Substitutions in a nanobody against a G domain-containing protein

The target was a G domain-containing protein from Pseudomonadota.

Target sequence: MRKVFLLTGFNNWGKTTLIYDLFGKRRFLKHIPHVYSGKNFCVIPQSNDDLGEPGYIDAYKDRVNKALSNWGTPGYIFSAFCPTKEPTNDSSRIISSIYSGDNVYIIPIVYKWCGHAKLILPKIEDYYKMHKNVQVHPLSSKMTGTPKLKELQKVIAPLL

Starting nanobody, numbered sequentially rather than by an antibody scheme: EVQLVESGGGLVQPGGSLRLSCAASGFIFQDSVDHWVRQAPGKGLEWIGRIFNDGNTWYAPSLKSLVTISRDNSKNTLYLQMNSLRAEDTATYYCVRSEVIKGIREFAHWGQGTTVTVSS

The predicted pose of the binder on its target:
Amino acid sequence: MRKVFLLTGFNNWGKTTLIYDLFGKRRFLKHIPHVYSGKNFCVIPQSNDDLGEPGYIDAYKDRVNKALSNWGTPGYIFSAFCPTKEPTNDSSRIISSIYSGDNVYIIPIVYKWCGHAKLILPKIEDYYKMHKNVQVHPLSSKMTGTPKLKELQKVIAPLL
Amino acid sequence: EVQLVESGGGLVQPGGSLRLSCAASGFIFQDSVDHWVRQAPGKGLEWIGRIFNDGNTWYAPSLKSLVTISRDNSKNTLYLQMNSLRAEDTATYYCVRSEVIKGIREFAHWGQGTTVTVSS
């Protein structure tokens, strides 16, 4: 069963920097796998808030199709994600539409890097609990930079 | 406390143009997004579009060529410009602010609405 890692937060919460640091690159070509911990990932670096719900779904389809044509069926997906419940940008509907057959790991960035905002984990868990294939694994620290990357790596390690 | 007040509604002839305003007050979270929605008599809510804090806009595909959303940050006011109005654009128009509520961004604050009637 495919494993889908959704690094979840709002724009400017550090999602992009963490993805760059995790994979050691800033550009994610569609026709090659991106390796982390010996696993071949399909990486979707723009969230549903960057692309909108239809744009995110299209980006997913394009990257999976490019993988199938060039290197194989992705066993692992790593994606930026935004926890929205808005018309034409509903994150729960995205999961139902394209990730319903997967092991989905929501990884919320609990604190914004500036320290002024936080996610309430029970609300996140309640919002996604209708999806039986979803688990929530938060990054709960206020750390930034390399310590935050190490936190992410520790959260992912048992899930790979 | 966030308060949103729409204005500028009224009677307009088919083919006409109208600009709606939404005056906002209260604290603004940096992750909030402002929207326009409408409800025609006896119909469900229809989302028109949104504007981010950075000024980026998204519109319903069917309305993209007919509407423009803008914001004047000095006046804390959101605008909806509507052109080429048709009878089917008759509705109550609401401005809505979505905010992060315990970790999910969702519709949080609604204005009272302003009514637009398109009739000859």

All structures and binding effects described here were predicted by computation, and none was measured in an experiment.

Trial 1. R50Y, in the binder's CDR2, ranked worse than the starting design, which remained the incumbent. R50 had formed a salt bridge with target D49, an interaction that uncharged tyrosine cannot make. Losing the charge may have mattered, although the variant could not be placed reliably on the target.

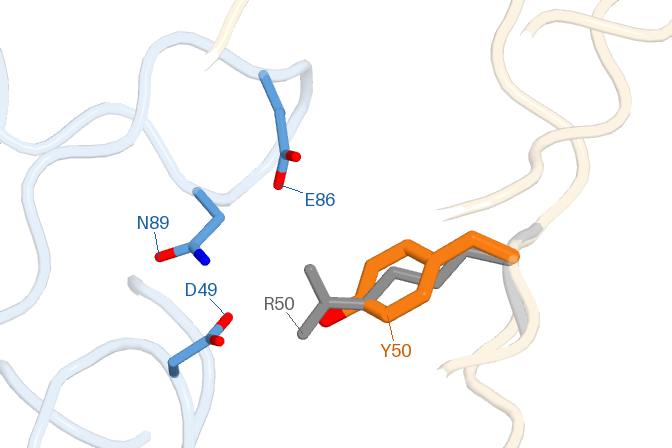
R50Y is overlaid on the earlier design's pose near target D49, E86 and N89, with the old side chain gray, the new one orange and target residues blue. Dashes in these pictures mark polar contacts in a single prediction; the text counts only contacts that most of the models share.

Trial 2. V100Y, in CDR3, was predicted to bind more weakly. Valine had rested against target F10, a nonpolar pairing, whereas the tyrosine's position was uncertain. The space beside that phenylalanine may suit a compact side chain better than a large ring with a polar tip.

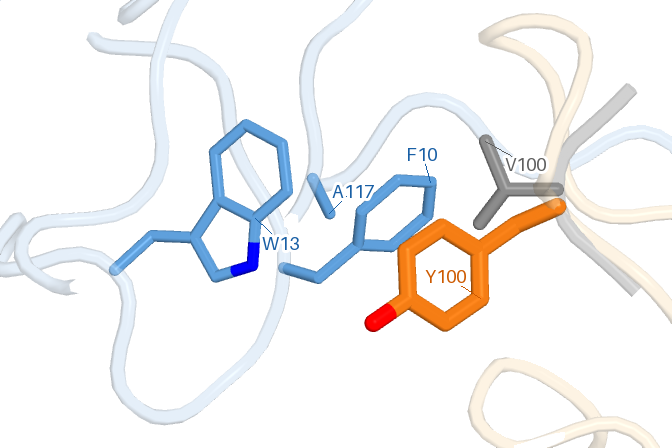
V100Y is shown with target F10, W13 and A117.

Trial 3. K102R, also in CDR3, ranked about the same and was not kept. Lysine had lain against the target's helical residues I120 and K123, while arginine retained only the K123 contact. This suggested that side-chain packing on I120 added little.

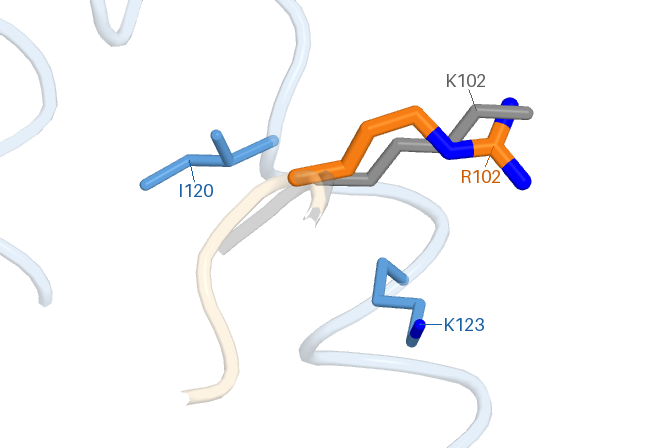
K102R is shown beside target I120 and K123.

Trial 4. S98T, near the start of CDR3, ranked far worse. Serine had sat against target E86 and hydrogen-bonded to it. Threonine keeps the hydroxyl but adds a methyl group, so crowding was a plausible cause, though there was no dependable model of the new complex to check.

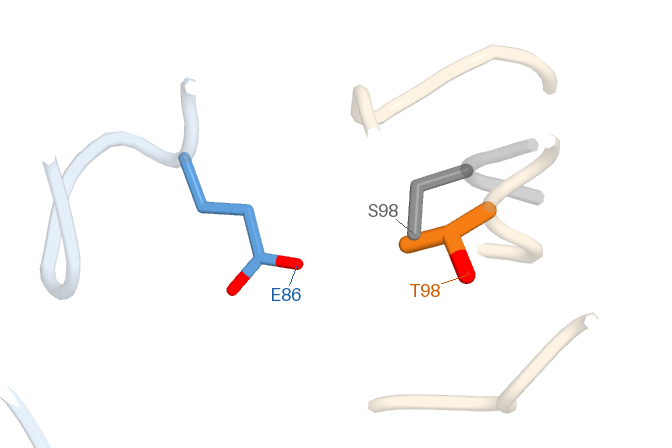
S98T is shown with target E86.

Trial 5. F52W, in CDR2, underperformed in silico. The phenylalanine ring had packed against target D49, and the variant's binding arrangement was unresolved. Since both residues are aromatic, tryptophan's greater size or different shape may have been the difficulty.

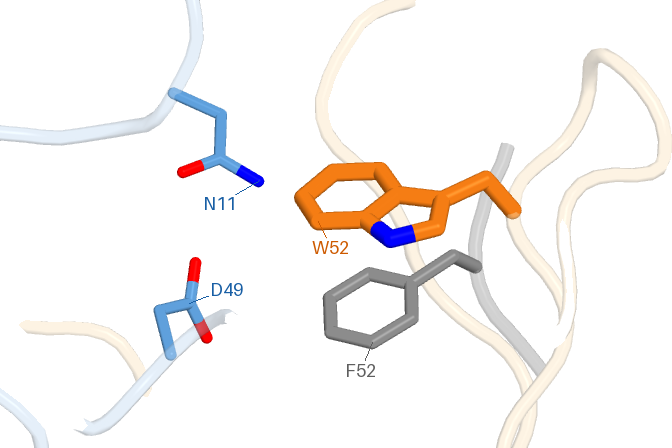
F52W appears near target N11 and D49.

Trial 6. D31P, in CDR1, was predicted to bind worse. Aspartate had made a hydrogen bond to target W13. Proline has no polar side chain and also restricts the backbone. Either could have hurt, but the modelled complex was too uncertain to distinguish them.

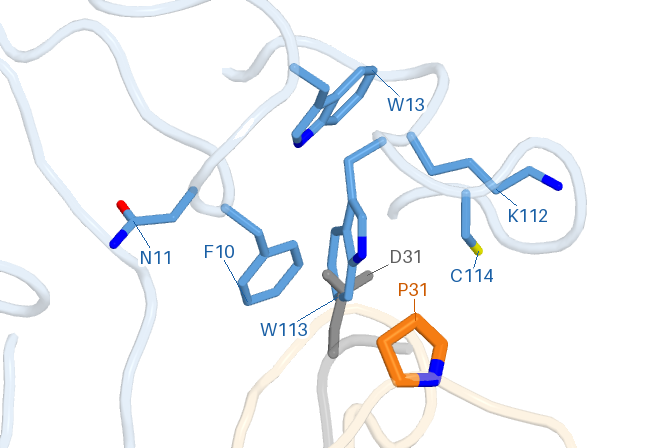
D31P is shown among target F10, N11, W13, K112, W113 and C114.

Trial 7. S98Y was predicted to bind far more weakly. Tyrosine carries its hydroxyl much farther from the backbone than serine, so it probably could not reproduce this CDR3 position's hydrogen bond to target E86. Its own contacts could not be established.

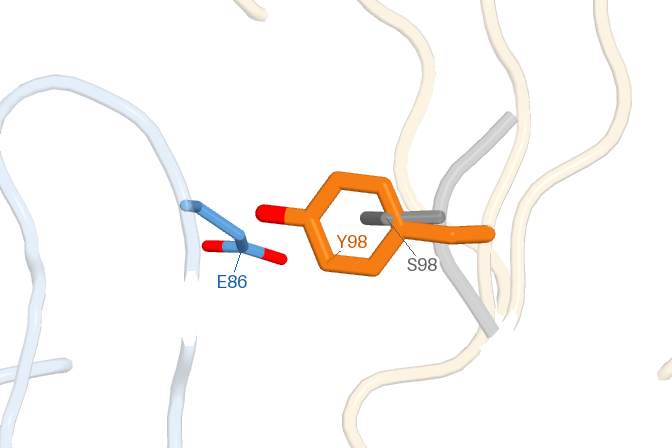
S98Y is overlaid on the earlier design's pose beside target E86.

Trial 8. H35Y, at the end of CDR1, ranked far worse. Histidine had only grazed target E86, and the variant had no trustworthy placement. So faint a contact did not explain so large a loss, though the bigger ring might have disturbed neighbouring binder residues.

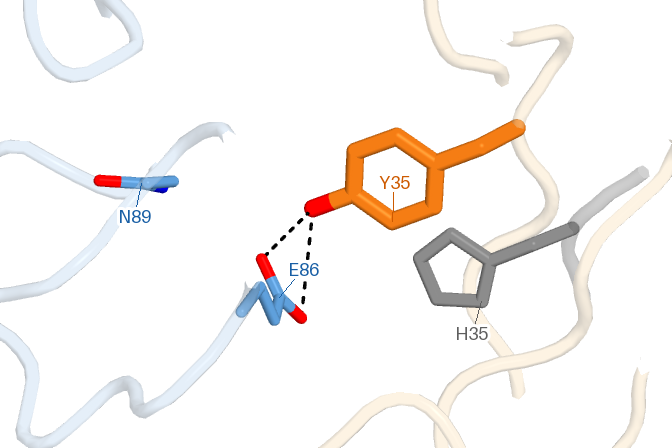
H35Y appears with target E86 and N89.

Trial 9. V33N, in CDR1, underperformed the incumbent in silico. Valine had made no persistent contact with the target, and asparagine's partners were unknown, so the contacts offered no explanation. One possibility was that the nonpolar valine helped support the binder's own loops.

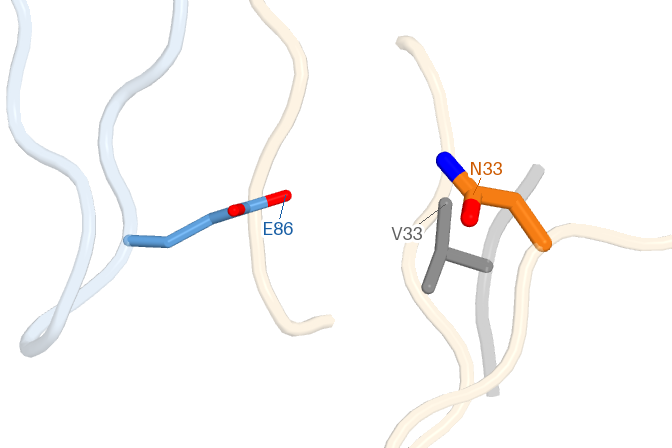
V33N is shown with target E86.

Trial 10. G103W, in CDR3, was predicted to bind worse. Glycine had lightly brushed target F10, P83, L119, I120 and I124. A position so closely surrounded may have had no room for tryptophan, although the prediction gave no firm geometry for the variant.

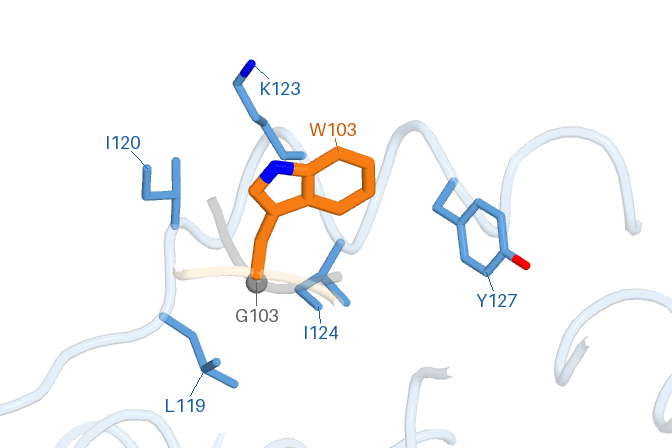
G103W is shown beside target L119, I120, K123, I124 and Y127.

Trial 11. S98H ranked far worse. It replaced the serine that bonded to target E86, and once more no convincing complex emerged. Threonine, tyrosine and histidine can all form hydrogen bonds, but all are larger than serine, which suggested that this CDR3 position needed small size as well as polarity.

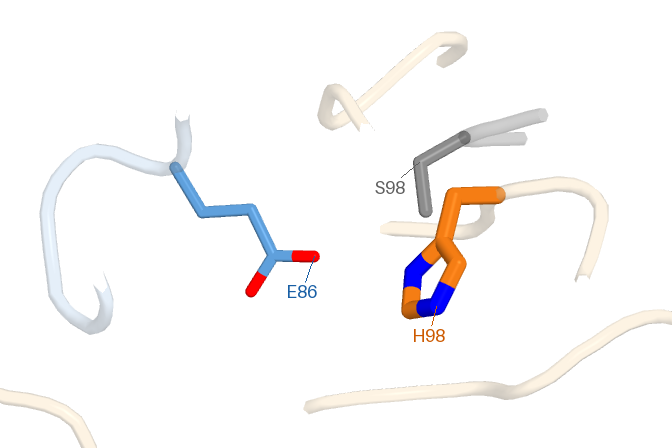
S98H appears next to target E86.

Trial 12. W58L, in CDR2, was predicted to bind better and became the incumbent. Tryptophan had packed against target L51 and G52, which leucine only skimmed, and the salt bridge from binder R50 to target D49 also disappeared. These losses did not account for the gain. Perhaps the smaller side chain let the rest of the binder settle more comfortably.

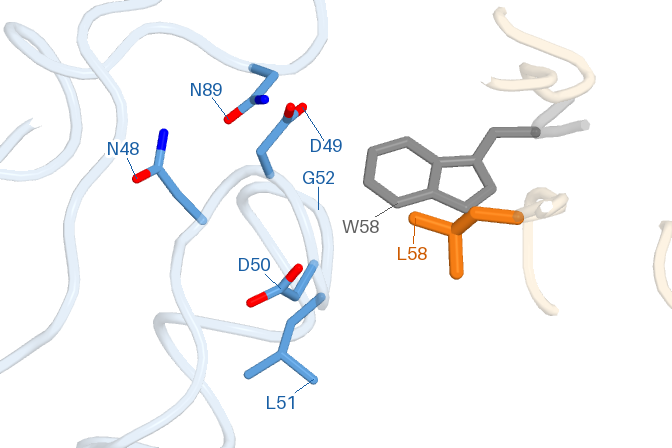
W58L is shown among target N48, D49, D50, L51, G52 and N89.

Trial 13. Q30R, in CDR1, ranked worse than the W58L incumbent. Glutamine had leaned on target K112 and hydrogen-bonded to it, whereas arginine found no lasting partner on the target. The likely reason was that a neutral hydrogen-bond acceptor had become a positive group next to a positive lysine.

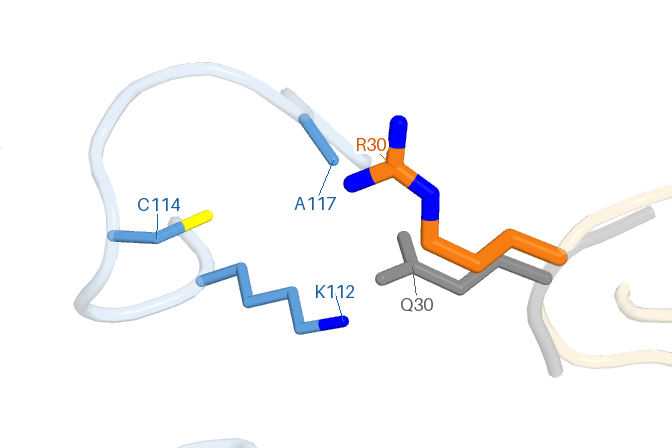
Q30R appears near target K112, C114 and A117.

Trial 14. K102G was predicted to bind more tightly, making W58L/K102G the incumbent. Lysine's packing against target I120 and K123 gave way to a hydrogen bond between the glycine backbone and that of I120. Elsewhere, binder D31 gained a salt bridge with target K112. Removing the side chain may have let CDR3 fit more closely against the helix, while also taking a positive charge away from target K123.

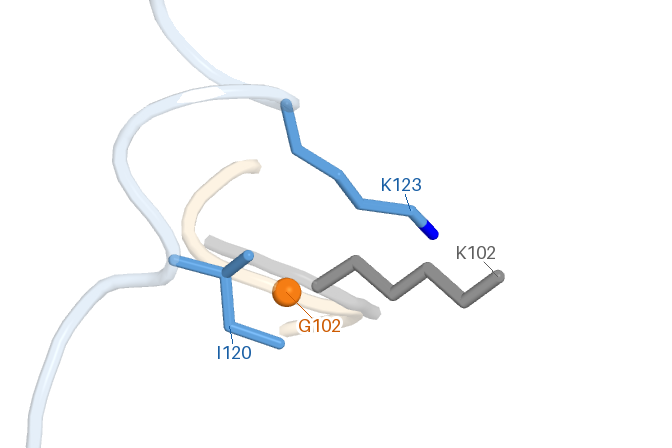
K102G is shown with target I120 and K123.

Trial 15. G102V underperformed in silico, so glycine stayed. Valine restored packing against target I120 and K123 at the expense of the backbone hydrogen bond, and binder L58 gained packing against target L51. Because valine is uncharged, charge removal alone seemed unlikely to explain glycine's advantage. A preference for minimal size or backbone freedom better fitted the results for lysine, arginine and valine together.

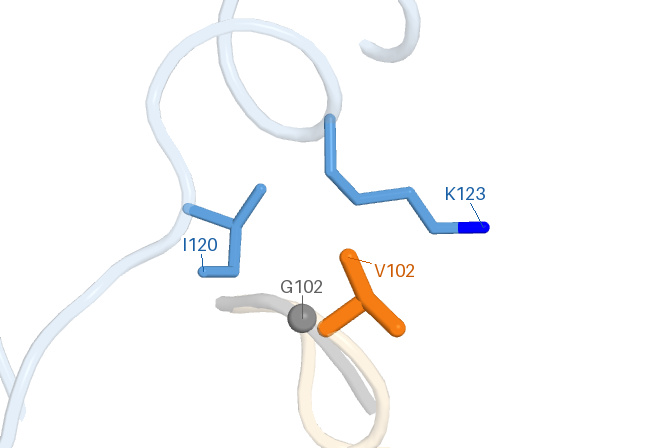
G102V appears beside target I120 and K123.

Trial 16. F107W, in CDR3, outperformed the incumbent in silico and was kept. Phenylalanine had covered target E86 and P87, and tryptophan extended that coverage to T88, so the broader ring probably suited this stretch of loop. The backbone hydrogen bond between binder G102 and target I120 was lost, suggesting that it was not essential.

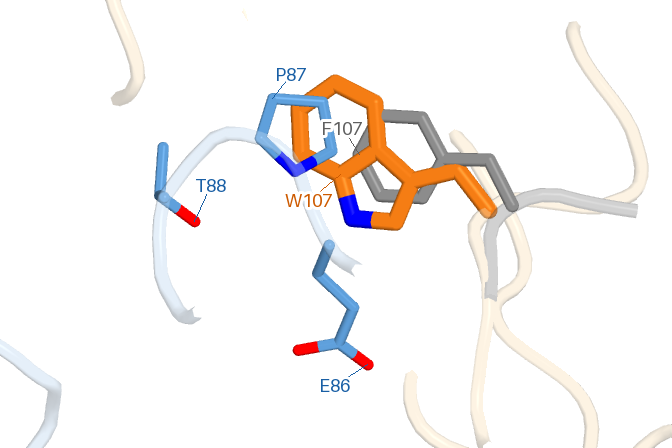
F107W is shown with target E86, P87 and T88.

The best design overall was W58L/K102G/F107W, which ranked far better than the start and had a confidently predicted interface.

Final sequence: EVQLVESGGGLVQPGGSLRLSCAASGFIFQDSVDHWVRQAPGKGLEWIGRIFNDGNTLYAPSLKSLVTISRDNSKNTLYLQMNSLRAEDTATYYCVRSEVIGGIREWAHWGQGTTVTVSS

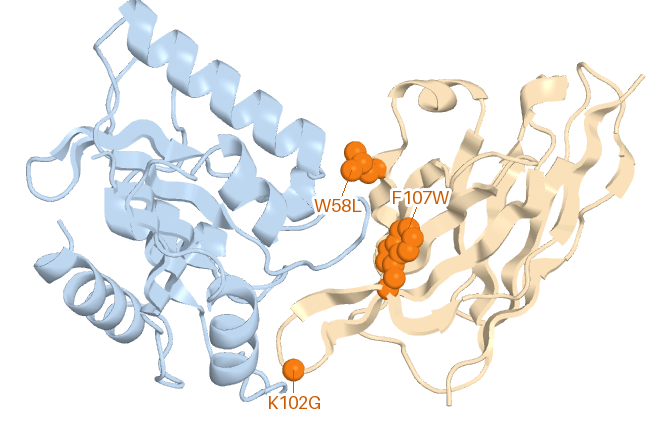
The whole final complex is shown with the target pale blue, the binder pale orange and the side chains that differ from the start as orange spheres.

The predictions favored a binder whose CDR3 carried most of the interface. Binder R105 formed salt bridges with target D49 and E86, lay against F10, and made backbone hydrogen bonds with P83 and K85. Binder I104 supplied a nonpolar side chain against target P83, K85, K123, I124 and Y127. The binder's acidic E106 paired with target K123, which also hydrogen-bonded to the backbone of binder I101, and the binder's framework W47 rested on target T88. None of these binder positions was varied, so their importance was inferred from contacts alone.

Among the tested binder positions, the predictions favored a small serine at 98 for target E86, a compact valine at 100 for target F10, glycines at 102 and 103 beside the target helix, and a broad tryptophan at 107 across target E86 to T88. In CDR2 they preferred arginine at 50, which ended up hydrogen-bonded to the backbone of target D49, phenylalanine at 52 against that same residue, and leucine over tryptophan at 58.

The substitutions most strongly disfavored were those that enlarged binder S98 or H35. The predictions also argued against extra bulk at binder positions 52, 100, 102 and 103, and against arginine at 30, proline at 31 and asparagine at 33. More contact did not reliably mean better predicted binding: a larger ring helped at 107, while smaller residues ranked better at 58 and 102.